A binder for this site had to cover exposed greasy and aromatic side chains on a set of strands while also living with the acidic and basic groups scattered among them. The target was a BACON domain-containing protein from Flavobacterium, and the binder was a helical miniprotein of 90 residues.

Target sequence: MSKIRVYFTFLLIGFSIISCDRNEDGKADDDIKLSKKDIIMESSQSSYTVETRSTDYWLNEIFLDGKATDLSTINNLGKNWIVVHPEYQVERKEDGKKIVITMNKNNSNADRILMITLQHGNYFDGIRVTQKK

Starting binder: GKEEVLELLEKVFEMVQDIDIPSSLTDELKELAEKFYFSEDKEEKLSLSKEMKDVLRQMLDYLIDAEEAFRFTIYTVTQIKQYEAMLRAQ

In silico complex, binder last:
């Protein structure tokens, strides 16, 4: 039996060891504690509030249908900020305890997906907002 | 560096291999990663890095329930941004 089988065996063992070493898989150090991560909103303009039990996180990115919004105009490390975009608004308020998401009316013929990613150290999480067509 | 980005992309491919992601996204990421592997040009590497981030962000739509892959993919985007900053500082 050839070196190829030994190579695949080492890859599987290495992958398993790497997976076991990931103490940061989220269950041990959920430093964000989002109340909800997957939100469905209607086509019309509306708002939704996500609460966090922790406030020791910061904003990583906001992207709509995969296109990231420039965050250079705010202090994304802060606990109170607002991002205003032609199609949406995202506000972090109450000293970091709430994230308020407003989607403007969806005038397209497709569902739109807004993703808000958050970070604390090497821990990442995110909120997916699916806005119906 | 470049080698670190490639290792992260390889890990993303391994973590998502059994997840139902549109082949157009995973195929595009593979093509971009290959071009990135062979590239020696700063501006080309920056352009490819931007394109890879855009594909990774679209893949996140399909990963929300695969928590480890979801978080690692966000981490990978973040590391590519750090690589871009390093390239621009050279």

All structures here were computed, and each verdict on binding is a prediction drawn from a modelled interface, with nothing measured.

The starting binder met the target mainly through helices 3 and 4. Each round edited the best design so far, called the parent, and was compared with it.

Round 1 changed isoleucine 64 to lysine in helix 3, where the isoleucine had rested against the target's Arg128. After this edit, the binder was predicted to bind more loosely. The lysine still lay against Arg128, and in a shifted pose the binder's Glu67 gained a salt bridge to the target's Lys37. Setting a positive charge beside an arginine probably cost more than that bridge returned.

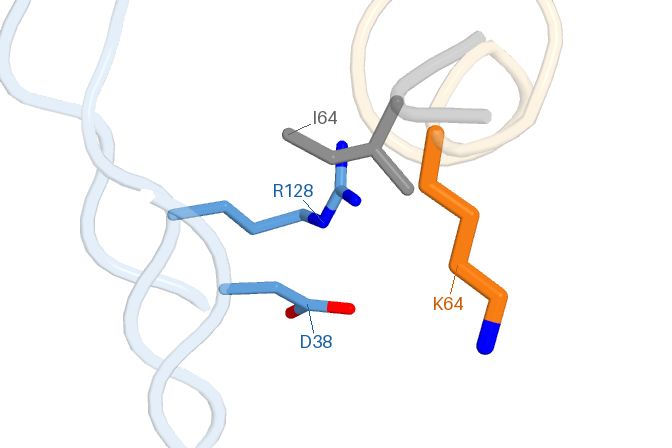
Isoleucine 64 to lysine near the target's Asp38 and Arg128, with the old side chain gray, the new one orange and target residues blue. The close-ups each come from a single predicted structure, whose polar contacts are dashed; the text counts only contacts that most of the models share.

Round 2 changed valine 77 to threonine in helix 4, at a position that only grazed the target's Glu61. The edit was predicted to destabilize the complex severely, and no reliable pose emerged for the variant. Threonine is about the size of valine, so its hydroxyl may have disturbed a spot that needed to be nonpolar, although so faint a contact does not explain so large a loss.

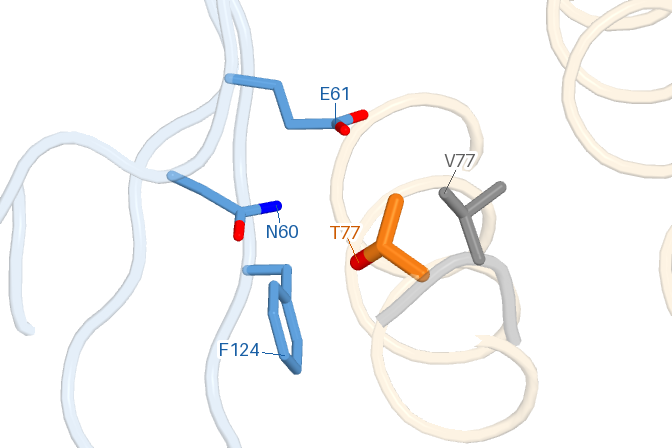
Valine 77 to threonine, laid onto the parent's pose, with the target's Asn60, Glu61 and Phe124.

Round 3 changed arginine 57 to asparagine in helix 3. The arginine had formed a salt bridge with the target's Glu61 and lain across its Phe63, Gly66 and Ala68. In predicted binding, the advantage went to the parent. The pose moved, and the asparagine reached only Phe63. A short, neutral side chain evidently could replace neither the charge pairing nor the surface covered by arginine's long stem.

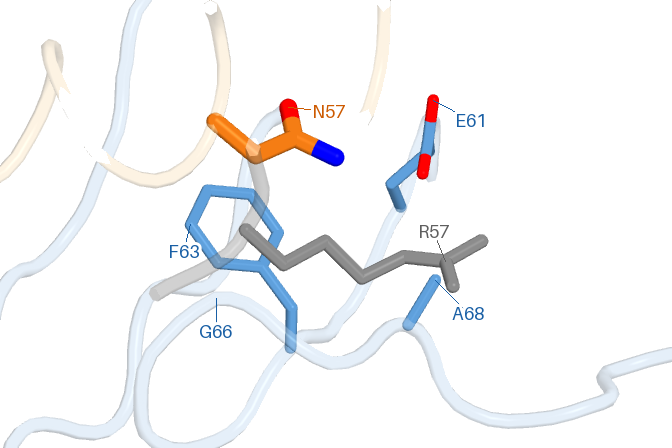
Arginine 57 to asparagine beside the target's Glu61, Phe63, Gly66 and Ala68.

Round 4 changed glutamine 79 to glutamate, at a helix 4 position with no lasting target contact. This made the binder bind better in the prediction, and the variant became the parent. The glutamate made no lasting contact either, so the interface offered no direct explanation. An effect on the helix or on overall charge was possible.

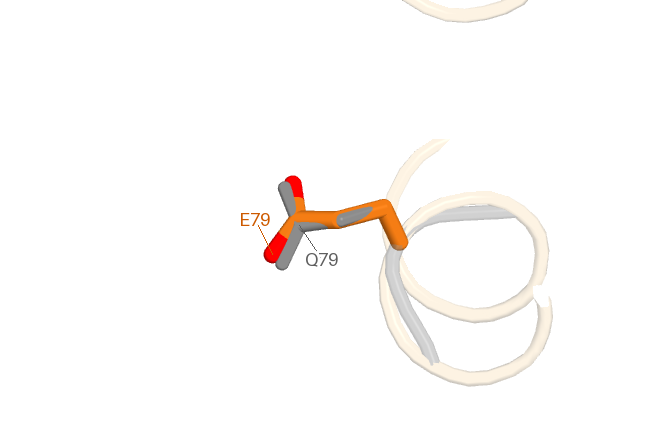
Glutamine 79 to glutamate, with no target residue near enough to draw.

Round 5 changed the binder's aspartate 61 to isoleucine in helix 3. The aspartate had sat against the target's Ile113 and shared a backbone hydrogen bond with its Arg128. With this edit, the binder was expected to bind tighter, and the edit was carried forward. Isoleucine kept both interactions. The likely gain was a better chemical match, since hydrocarbon now faced Ile113 where a carboxylate had been partly shielded from water.

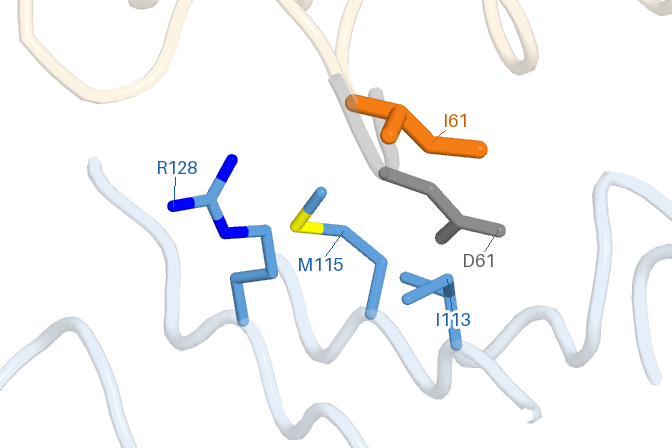
Aspartate 61 to isoleucine with the target's Ile113, Met115 and Arg128.

Round 6 changed glutamate 10 to glutamine in helix 1. The glutamate had touched the target's Leu11 and hydrogen bonded to the backbone of its Leu12. The edit left the modelled complex about as stable as before, and the parent stayed. Glutamine touched Leu12 and bonded to the backbone of Ile13 instead, apparently trading one set of contacts for an equivalent one.

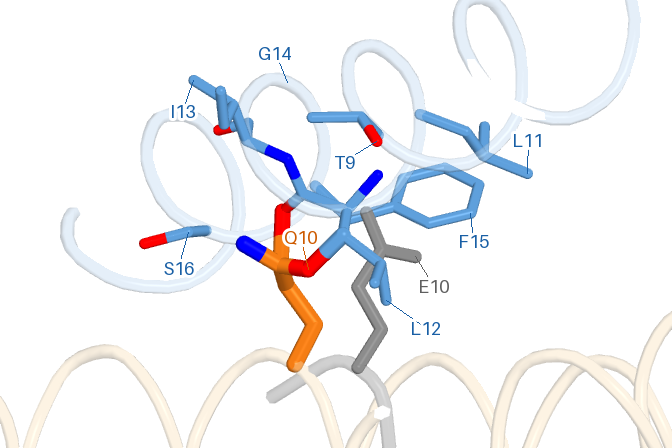
Glutamate 10 to glutamine along the target's stretch from Thr9 to Ser16.

Round 7 changed glutamate 67 to aspartate in helix 4, where the glutamate had just brushed the target's Lys37. Against the parent, predicted binding was a tie. The aspartate formed a salt bridge with Lys37, the pose shifted, and the binder's Glu3 met the target's Phe15. Exposed ion pairs compete with water, which may be why the new bridge brought no clear benefit.

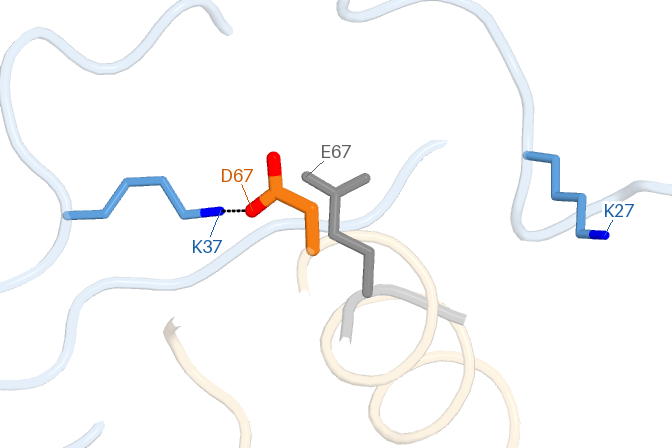
Glutamate 67 to aspartate with the target's Lys27 and Lys37.

Round 8 changed glutamate 10 to methionine, again replacing the side chain that met the target's Leu11 and the backbone of Leu12. The binder was predicted to bind no differently. In an altered pose, methionine nestled against the target's Phe8 and Leu11 without the hydrogen bond. Acidic, neutral polar and greasy side chains had now fared alike here, suggesting that these contacts carried little weight.

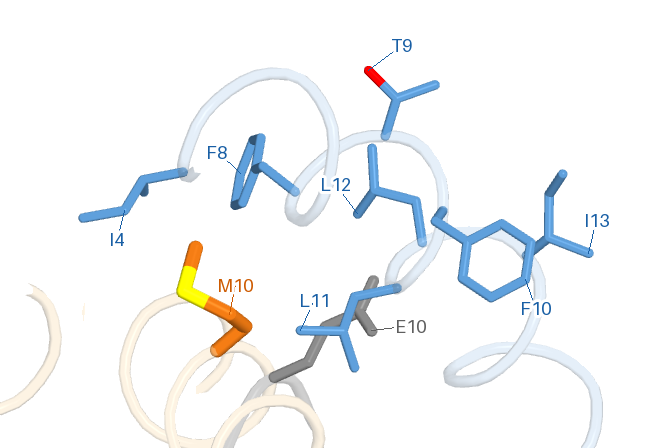
Glutamate 10 to methionine near the target's Ile4 and its stretch from Phe8 to Ile13.

Round 9 made two edits in helix 3, leucine 60 to alanine and isoleucine 64 to phenylalanine. The leucine had leaned on the target's Phe63, and the isoleucine on its Arg128. After both edits, the binder was predicted to bind tighter, and this variant became the parent.

Ala60 only skimmed the target's Phe63 and Met115, but Phe64 spread over Lys37, Asp38, Met115, Gly126, Ile127 and Arg128. As the pose adjusted, the binder's Asp65 formed a salt bridge with Arg128, its Ile61 reached the target's Asp65, and its Ile74 gained Phe63 while losing Asp125. The broad ring probably filled space that isoleucine had left open, and the smaller alanine may have let the helix settle. Neither edit was tried alone, so the credit belonged to the pair.

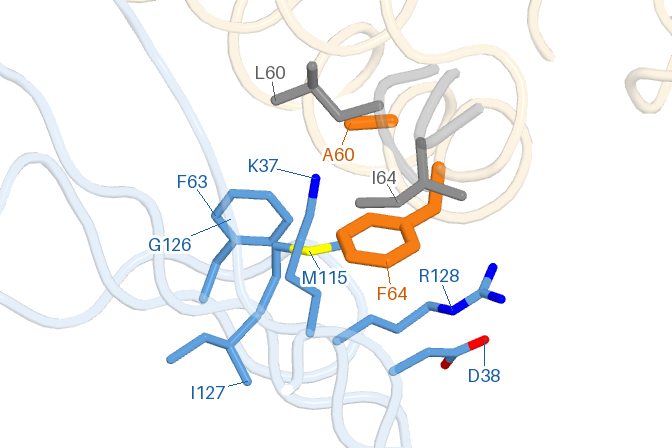
Leucine 60 to alanine and isoleucine 64 to phenylalanine, with the target's Lys37, Asp38, Phe63, Met115, Gly126, Ile127 and Arg128.

Round 10 changed leucine 6 to glutamine in helix 1, where the leucine had no consistent contact with the target. The predicted stability of the complex was essentially unchanged. The pose moved, but glutamine found no partner either, as would be expected outside the interface.

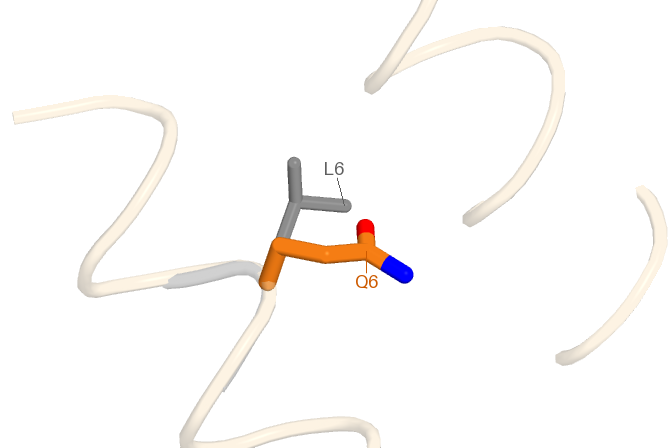
Leucine 6 to glutamine, with no target residue within drawing range.

Round 11 changed glutamate 10 to aspartate. In the current parent, this glutamate no longer held any steady contact with the target. Neither design had the advantage in predicted binding. The shorter acid also stayed free of the target, reinforcing the impression that the earlier contacts here were incidental.

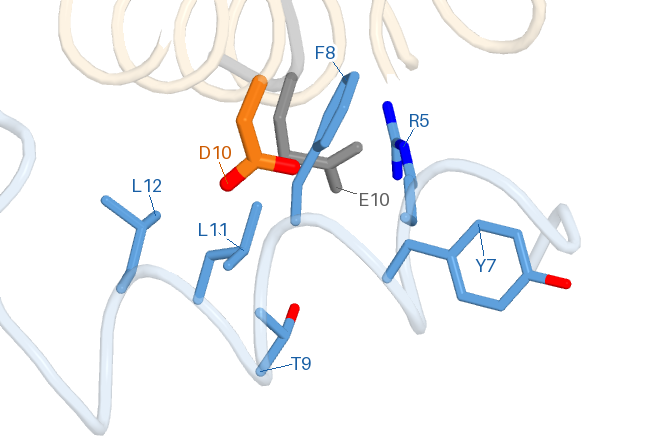
Glutamate 10 to aspartate with the target's Arg5, Tyr7, Phe8, Thr9, Leu11 and Leu12.

Round 12 changed glutamate 14 to tryptophan, another helix 1 position without a regular partner on the target. The edit made the binder bind neither better nor worse in the model. Although the pose shifted, tryptophan settled on nothing. A large ring presumably helps only where there is a surface to receive it.

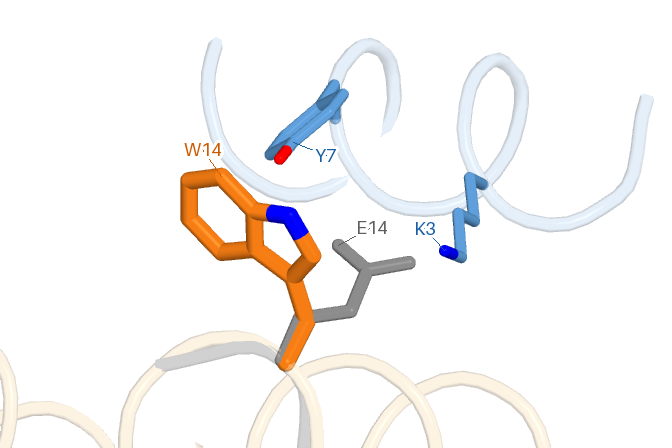
Glutamate 14 to tryptophan near the target's Lys3 and Tyr7.

Round 13 changed phenylalanine 64 to proline. The ring had covered the target's Lys37, Asp38, Met115 and the strand from Gly126 to Arg128. After this edit, the binder was predicted to bind far more loosely. Proline had only a backbone hydrogen bond with Arg128. In the rearranged pose, the binder's Leu63 made a backbone bond to Arg128 and its Ala66 met Lys37 and Asp38, but Ile61 and Asp65 both lost their links to Arg128. Even moving the binder's Asp65 away from the like-charged Asp38 did not compensate. Proline removed the broad packing surface and, lacking a backbone NH, probably distorted the end of helix 3 too.

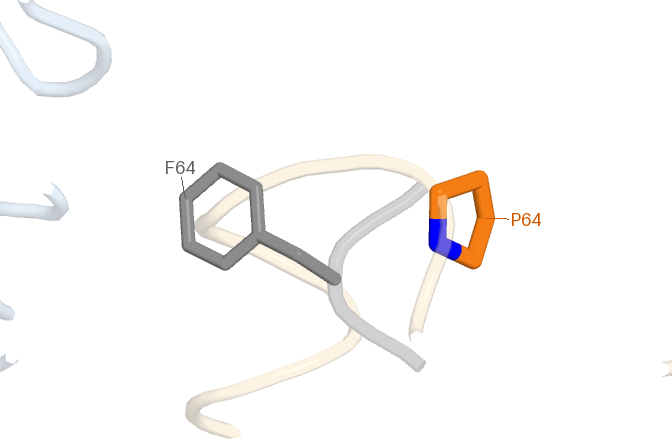
Phenylalanine 64 to proline, with the old binder laid onto the new pose and no target residue drawn.

Round 14 combined phenylalanine 64 to asparagine with phenylalanine 72 to valine. The first ring had filled the patch between the target's Lys37 and Arg128, while the second, in helix 4, had lightly touched its Arg22. Together the edits were predicted to destabilize the complex, and the parent was kept. Asn64 hydrogen bonded to the backbone of Lys37 and touched Arg128, and Val72 had no steady contact. The binder's Tyr37, Phe38 and Phe70 picked up the target's Tyr7, Ile4 and Asp125, respectively. Lost coverage at position 64 was a plausible cause, in line with the other edits there, but the valine could have contributed.

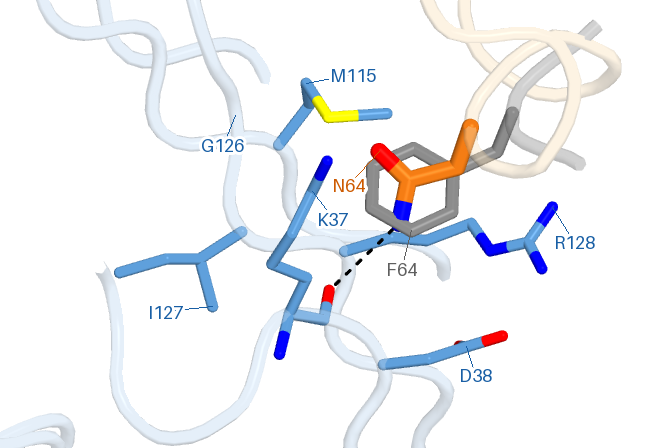
Phenylalanine 64 to asparagine among the target's Lys37, Asp38, Met115, Gly126, Ile127 and Arg128.

Round 15 changed the binder's tyrosine 37 to valine in helix 2. In the parent, the tyrosine had no persistent target contact. The predicted comparison came out level. The pose shifted and valine likewise stayed clear of the target, so the ring seemed dispensable for the interface.

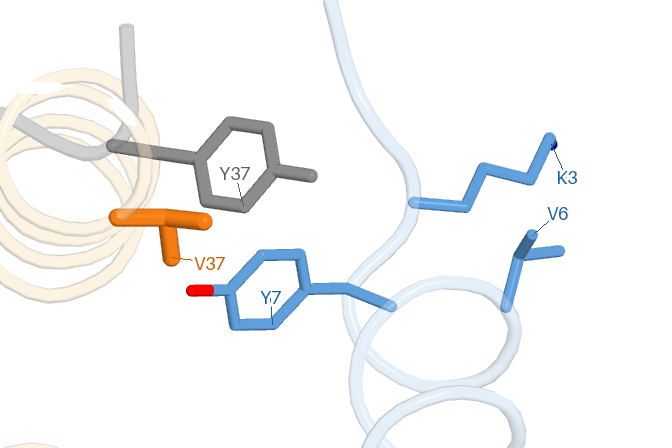
Tyrosine 37 to valine near the target's Lys3, Val6 and Tyr7.

Round 16 changed leucine 9 to methionine in helix 1, where the leucine did not reliably touch the target. The binder was expected to bind much as before. Methionine made no reliable contact either, and swapping similar nonpolar side chains probably disturbed little.

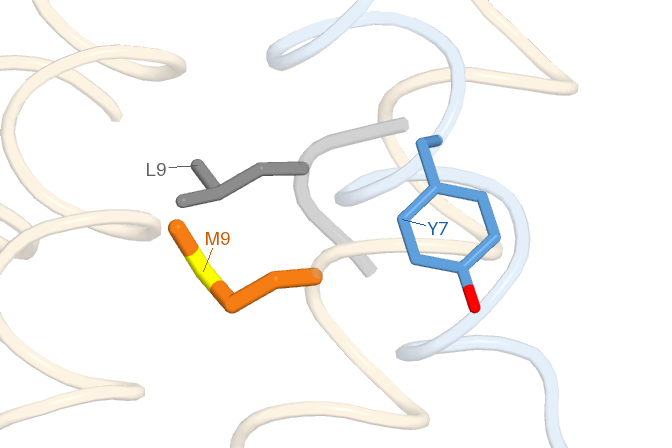
Leucine 9 to methionine with the target's Tyr7.

The best design overall came from round 9. It carried leucine 60 to alanine, aspartate 61 to isoleucine, isoleucine 64 to phenylalanine and glutamine 79 to glutamate. It was predicted to bind far better than the start, with a confidently modelled interface.

Final binder: GKEEVLELLEKVFEMVQDIDIPSSLTDELKELAEKFYFSEDKEEKLSLSKEMKDVLRQMAIYLFDAEEAFRFTIYTVTEIKQYEAMLRAQ

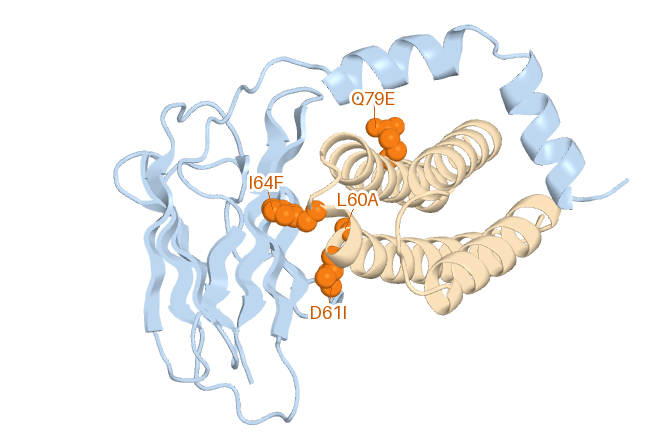
The final complex, with the target pale blue, the binder pale orange and the side chains that differ from the start as orange spheres.

The predictions favored a binder that laid nonpolar side chains from helices 3 and 4 across the target's strands, with charge pairs around them. On helix 3, they favored a long, positive side chain at 57 for the target's Glu61 and Phe63, and an aliphatic one at 61 for its Ile113. They also favored a broad aromatic ring at 64, over Met115 and Gly126 to Arg128, in company with a small residue at 60.

On helix 4, the binder's Phe70, Arg71, Ile74 and Tyr75 between them covered the target's Phe63, Met115, Thr117, Tyr123, Phe124 and Gly126. The binder's Thr78 hydrogen bonded to Asn60, and its Lys81 paired with Glu61. None of these was edited, so their roles rested on the modelled contacts alone. The binder's acids at 65 and 67 paired with Arg128 and Lys37, and glutamate was preferred to glutamine at 79 for no visible reason.

The predictions argued against proline or lysine at 64, and less cleanly against asparagine there. They also disfavored a short, neutral residue at 57 and threonine in place of valine at 77. The edits tried on helices 1 and 2 made no appreciable difference to predicted binding, even when they created new contacts.